# Shaping a minibinder for aspartate 1-decarboxylase

A histidine, sharing its strand with a lysine and an arginine, is the landmark of this site on aspartate 1-decarboxylase, the enzyme that makes β-alanine from aspartate.

Target sequence: MNITLLKSKIHRASVTEARLDYIGSISIDEKLLQASGILEYEKVQVVNVNNGARFETYTIATQEEGVVCLNGAAARLAEVGDKVIIMSYADFNEEEAKTFKPKVVFVDENNTATKITNYEKHGAIF

Starting binder, a helical protein of 63 residues: GPLTYEEQMQRFMQGESFAAFLEGLEENPELEELADYFDHLLESGATIDELKAEAQKVYEKMQ

Here is the predicted structure of the unmutated complex.
Amino acid sequence: MNITLLKSKIHRASVTEARLDYIGSISIDEKLLQASGILEYEKVQVVNVNNGARFETYTIATQEEGVVCLNGAAARLAEVGDKVIIMSYADFNEEEAKTFKPKVVFVDENNTATKITNYEKHGAIF
Amino acid sequence: GPLTYEEQMQRFMQGESFAAFLEGLEENPELEELADYFDHLLESGATIDELKAEAQKVYEKMQ
């Protein structure tokens, strides 16, 4: 039996752009994708911490540093400056799931990775 | 000094964003565990209305 677990999370990144006239996606600085282990075109869930909106989309890598840009209909769900949590999930067999730890990336106000950890402990504060 | 929980909750109820509510809780060392609690609730699927209801319940338990 396969179990779906959180694979990776980019925690509270700042939205830098919102573009209605583009194909639906989220464009993310390739350095953040590399730090989090999220691939280009990977399906992600995005949660807007400011307004509670939740949506799924796929990633596009960009070389523009610090960019987190919501494209297409997703642009209606956030404003520039909003904080988002970007999450990737994966399916694991039961044995893998018992030991798997998600990768969590924390960022500063410029969307530069400041801390990368392999798990969150219950009740831990970073 | 940093705001009390009641002050933070009242700002949230009066229209401040949830992000601002979390940041305010995180600025007060006595409230960091509550900030983690609310952050987890959002990640787990709570709506803004549910977060406001829970914030009121937490305040009432402090009385």

Every structure and binding outcome here is computed, and none is measured. Each design adds one mutation to the parent, meaning the best design so far.

## Helix 3, helix 4 and the loop between them

Problem: Does L42W cost anything in binding to the target?

Solution: Yes, predicted binding falls, and leucine stays. Tryptophan puts a much larger ring system on the binder's helix 3. Neither version can be placed reliably on the target, so no contact explains the drop.

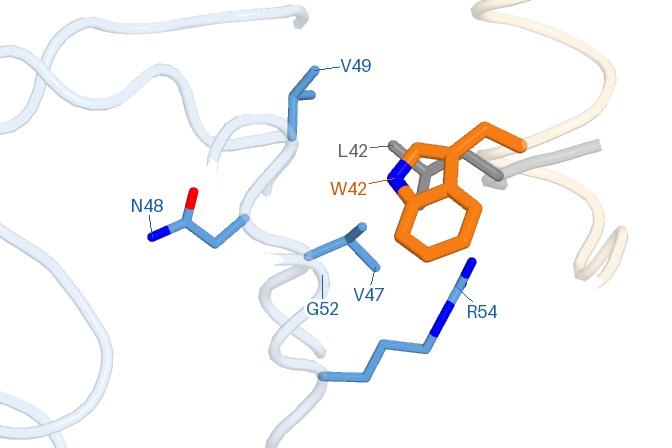
L42W near target V47, V49 and R54, with the old side chain in gray, the new one in orange and target residues in blue. These views use one predicted model apiece and draw its polar contacts as dashes; the text follows the consensus of the predictions, so the two can differ.

Problem: How does A46L stack up against the parent?

Solution: It is predicted to fall behind and is set aside. A small loop residue of the binder becomes larger and more hydrophobic. With no dependable pose before or after, the cause remains open.

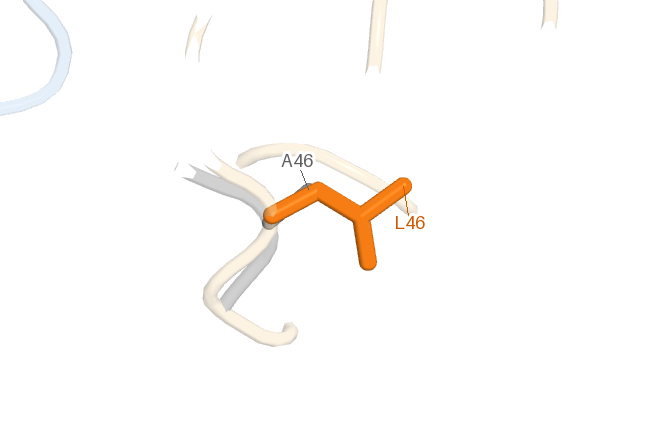
A46L, with no target residue close enough to be drawn.

Problem: What happens to binding when S44Q is introduced?

Solution: Predicted binding stays put, so the parent is unchanged. Glutamine offers a longer polar side chain on helix 3, but the binder's placement remains uncertain.

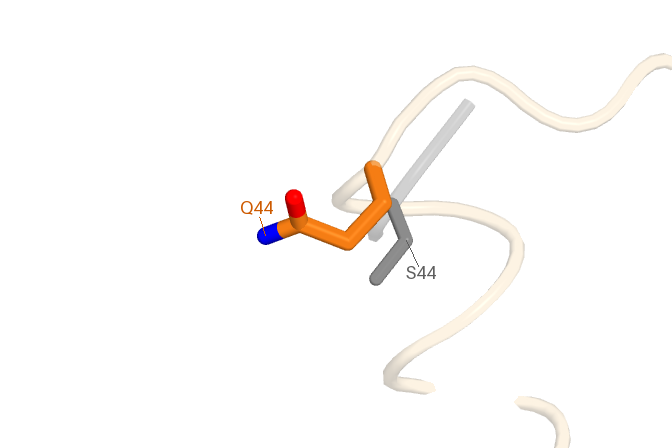
S44Q, with no target residue near enough to show.

Problem: Is binding weaker or stronger with E32I?

Solution: Neither, by prediction, and glutamate stays. Exchanging a negative charge on helix 3 for a branched hydrocarbon leaves the binder without a well-defined position on the target.

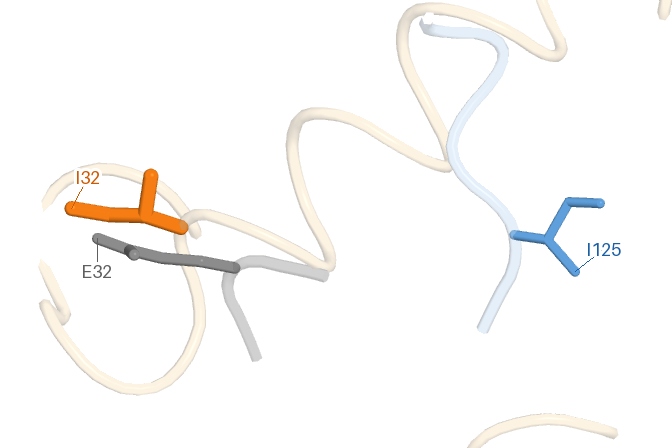
E32I with target I125.

Problem: Does I48M improve or worsen binding?

Solution: It looks neutral in the prediction and is not kept. Methionine preserves the hydrophobic character of this helix 4 position while adding flexibility. Neither design docks convincingly enough for its contacts to be read.

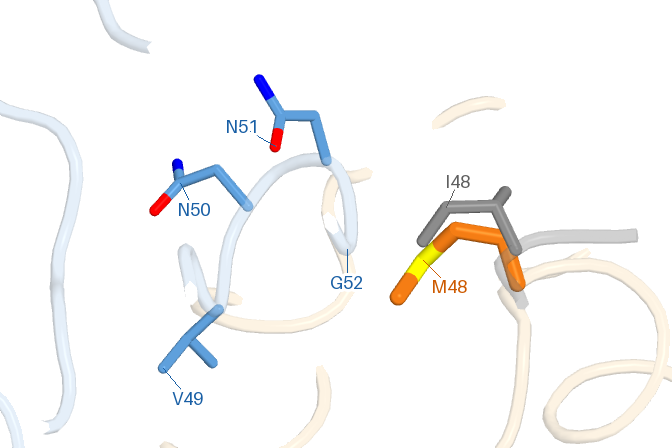
I48M beside target V49, N50, N51 and G52.

## Helix 2, helix 3 and their neighboring loops

Problem: Is S17N likely to improve, impair or maintain binding?

Solution: It is predicted to improve binding, and this design becomes the parent. The binder now adopts a credible pose, with its loop residue N17 resting against target N50. Asparagine's amide reaches farther than serine's hydroxyl and may fit better against this polar target loop, although the modelled contact is packing and not a hydrogen bond.

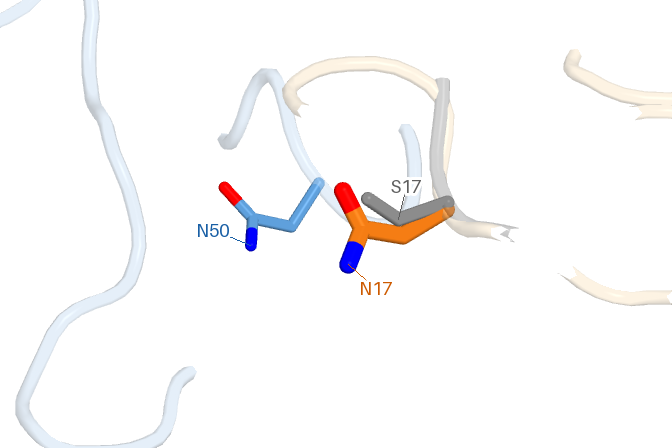
S17N next to target N50.

Problem: Is there a binding cost to E43F?

Solution: Yes, a large predicted one, so glutamate stays. In the parent, binder E43 on helix 3 forms a salt bridge with target K9, hydrogen bonds to target H11 and lies against target I85. With phenylalanine, the pose becomes unreliable. A ring could offer packing, but it cannot replace those polar interactions, which probably explains the loss.

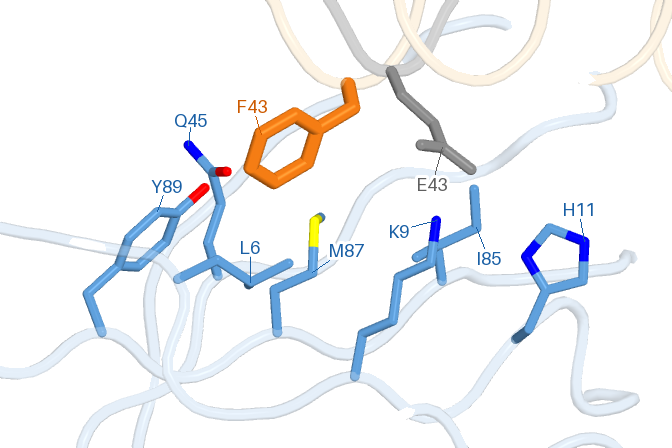
E43F among target K9, H11, I85, M87 and Y89.

Problem: Where does L42Q stand relative to the parent?

Solution: Far behind in predicted binding, and it is dropped. Binder L42 nestles against target V47 and V49 and makes a backbone hydrogen bond to target R54. The glutamine design has no trustworthy pose. A polar amide is probably a poor partner for these valines, whose side chains offer nothing to replace its hydrogen bonds to water.

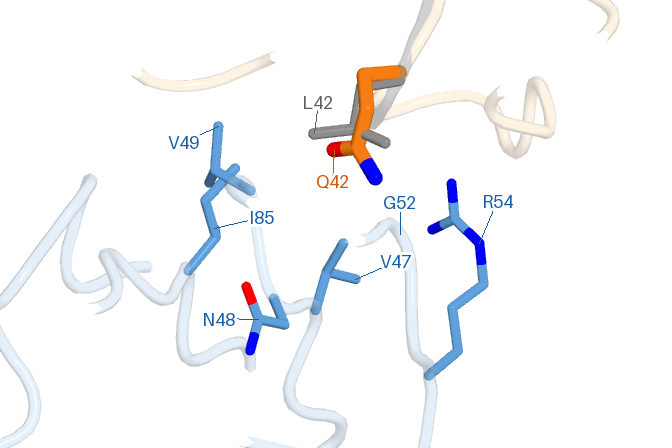
L42Q laid onto the parent's pose, with target V47, V49, R54 and I85.

Problem: If E43Y goes in, what happens to binding?

Solution: Predicted binding decreases sharply, and the parent stands. Tyrosine has a hydroxyl that could in principle hydrogen bond to target H11, yet the binder loses its clear placement. As with phenylalanine, the likely trouble is a bulky, neutral ring where target K9 had an acidic partner.

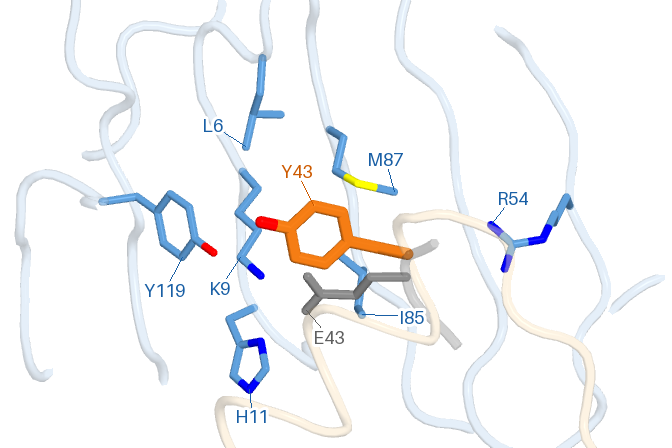
E43Y with target K9, H11, R54, I85, M87 and Y119.

Problem: Weaker or stronger: the binder with L42M?

Solution: Much weaker, as computed, so leucine remains. Its fit against target V47 and V49 gives way to an uncertain pose. Since methionine is hydrophobic too, the results with glutamine and methionine together suggest that this spot depends on leucine's branched shape as well as its nonpolar surface.

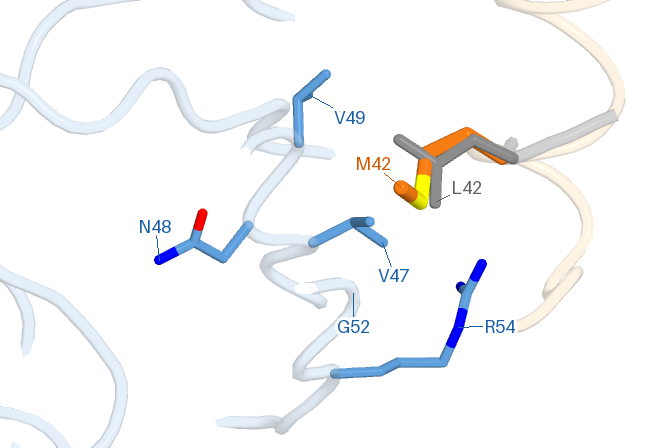
L42M near target V47, N48, V49, G52 and R54.

Problem: Is binding to the target improved or worsened by F18Y?

Solution: It is greatly worsened in the prediction, and the mutation is not carried forward. Binder F18, on helix 2, leans on target V49, while its backbone hydrogen bonds to the backbone of target N50. Tyrosine adds only a hydroxyl, yet no reliable complex emerges. That group may be hard to bury, either at the interface or within the binder.

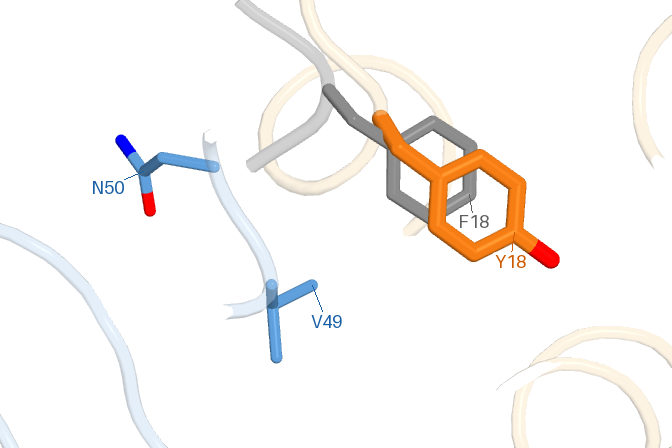
F18Y beside target V49 and N50.

Problem: Should G45Q be expected to improve, impair or maintain binding?

Solution: It is expected to impair binding severely, so glycine stays. Binder G45, in the loop after helix 3, only grazes target R54, which hardly explains why the pose becomes doubtful with glutamine. Glycine allows backbone angles that other residues disfavor, and the turn may need them.

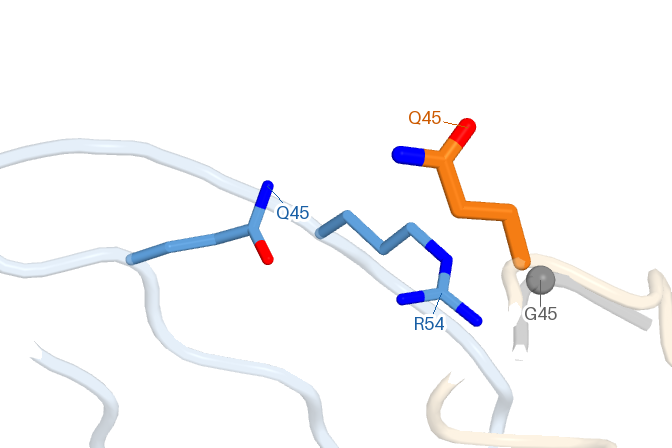
G45Q with target Q45 and R54.

Problem: Does D39E sacrifice any binding?

Solution: No, it brings a large predicted gain and joins S17N in the parent. Binder D39, on helix 3, hydrogen bonds to target H11. E39 keeps that bond, packs against target H11 and I85, and adds a salt bridge with target R12.

The charge is the same, so the benefit probably comes from the reach of one extra methylene group. Binder E43 gives up its own hydrogen bond to target H11, a loss the new contacts appear to outweigh.

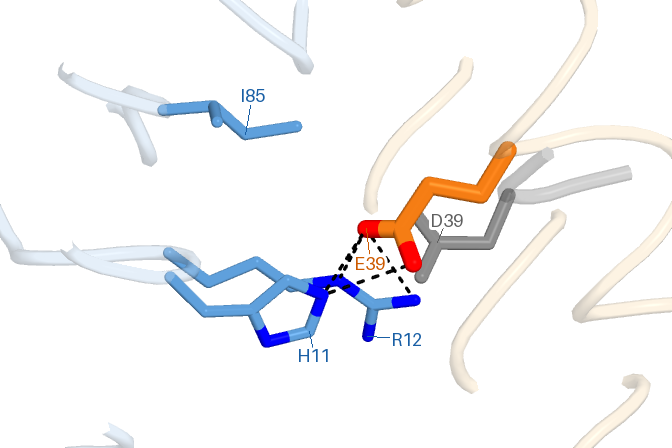
D39E with target H11, R12 and I85.

## The target-facing side of helix 2

Problem: How does L22W compare with the parent on binding?

Solution: It trails far behind in the prediction, and leucine is retained. Binder L22 lies against target R12 in the parent, whereas the tryptophan design cannot be positioned with confidence. The large indole may crowd that arginine, which also pairs with binder E39, or disturb the packing of the binder's helices.

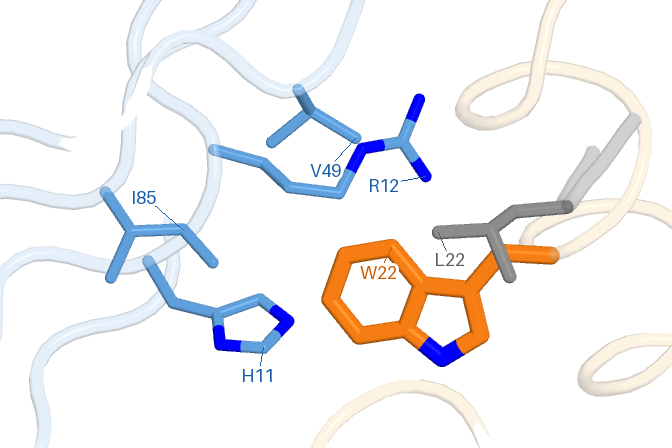
L22W near target H11, R12, V49 and I85.

Problem: What does introducing A19L do to binding?

Solution: Predicted binding increases, and the parent now carries S17N/A19L/D39E. Binder A19 already touches target V49, N50 and K83, with a hydrogen bond between its backbone and that of V49. Leucine preserves all of this and also reaches target R12, plausibly filling space that alanine leaves open.

Elsewhere, binder E43 gains packing against target K9 and M87, while binder L22 loses its contact with target R12. A small resettling of the interface may therefore contribute.

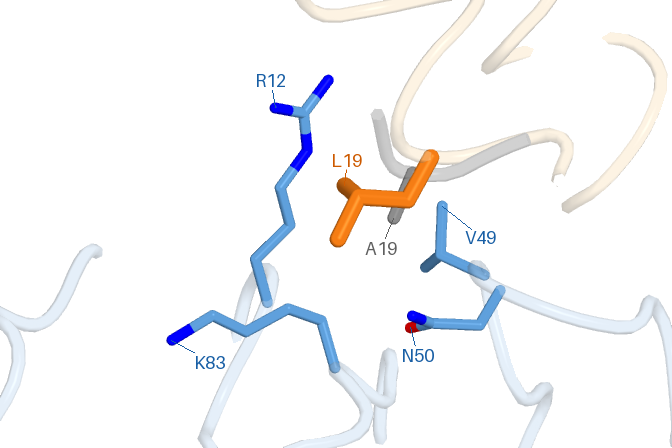
A19L among target R12, V49, N50 and K83.

## The acidic residues of helix 3

Problem: Is the binder weaker or stronger with D36Q?

Solution: Neither, as modelled, and aspartate stays. Binder D36 has no consistent contact with the target, and glutamine merely brushes target K121. The position seems too peripheral for this loss of charge to matter.

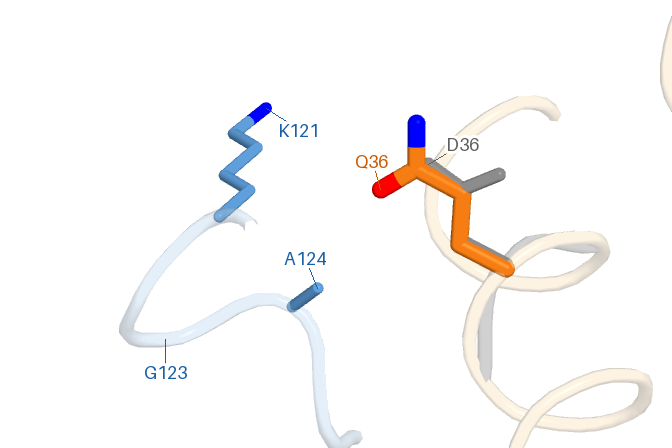
D36Q near target K121, G123 and A124.

Problem: Will E43N improve binding or worsen it?

Solution: It greatly worsens predicted binding and is discarded. In this parent, binder E43 holds its salt bridge with target K9 and packs against target K9, I85 and M87. With asparagine, the placement is no longer dependable. Polarity alone seems insufficient, as the shorter, neutral amide has neither glutamate's reach nor its charge.

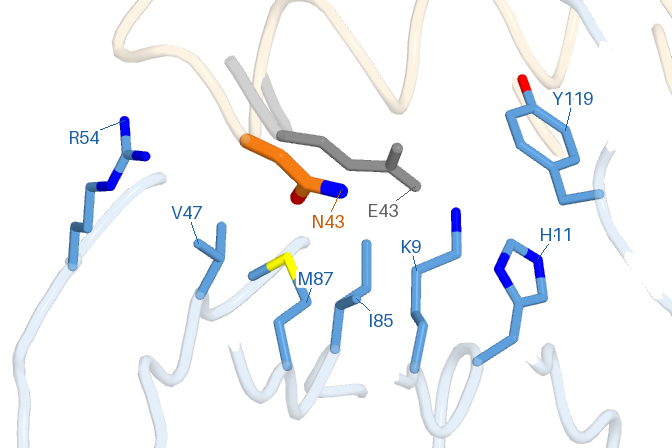
E43N with target K9, H11, V47, I85 and M87.

Problem: What is the estimate for E43K: binding improved, impaired or maintained?

Solution: Heavily impaired, by prediction, so glutamate remains. Lysine has a long chain available for packing, but it would put a positive charge near target K9, and no convincing pose results. The aromatic, amide and basic replacements all remove the carboxylate, making the lost salt bridge the simplest shared explanation.

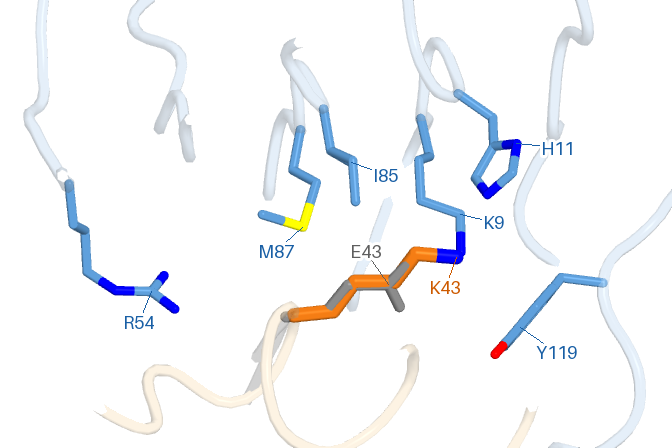
E43K laid onto the parent's pose, with target K9, H11, R54, I85 and M87.

## The start of helix 2

Problem: Does L19M cost anything in binding?

Solution: No, predicted binding holds, though without a clear gain the parent keeps leucine. Methionine meets the same target residues, R12, V49, N50 and K83, and retains the backbone hydrogen bond with V49. Elsewhere, binder Y37 picks up target A124 and binder M62 picks up target F126, while binder E43 loses contact with target M87. Either hydrophobic side chain appears to fill position 19 adequately.

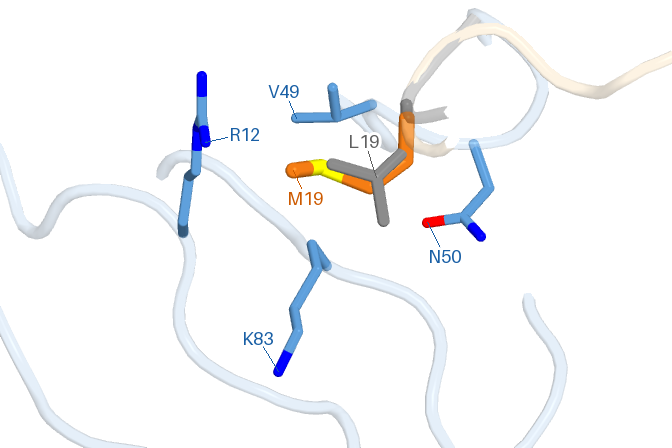
L19M among target R12, V49, N50 and K83.

## The whole interface

The best design overall is S17N/A19L/D39E. Its predicted binding is far better than that of the starting binder, and its interface is modelled with confidence.

Final sequence: GPLTYEEQMQRFMQGENFLAFLEGLEENPELEELADYFEHLLESGATIDELKAEAQKVYEKMQ

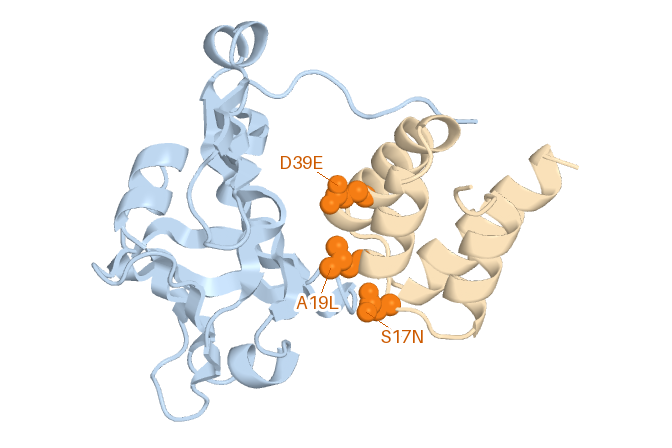
The final complex, with the target in pale blue, the binder in pale orange and the side chains of S17N/A19L/D39E as orange spheres.

The predictions favor a binder that meets the target's basic residues with glutamates. Binder E43 pairs with target K9, while binder E39 reaches target H11 and R12 and is predicted to do much better there than the shorter aspartate. Both also lie against target I85. Binder E26 adds a salt bridge with target R12, though no mutation tests its importance.

Beside these charges, the predictions favor closely fitted hydrophobic side chains: leucine at binder position 42 against target V47 and V49, phenylalanine at 18, and leucine or methionine at 19. The backbones of binder residues 18 and 19 hydrogen bond to target N50 and V49, respectively. Along the same target loop, asparagine is preferred to serine at binder position 17, and binder I48 rests against target N51 and G52.

The changes to avoid, according to the predictions, are removing the negative charge at binder position 43, replacing L42 even with methionine, adding a hydroxyl to F18, enlarging L22 to tryptophan and putting glutamine in place of G45. Extra size is favored at binder positions 17, 19 and 39, where each side chain gains reach while keeping its polar, hydrophobic or acidic character.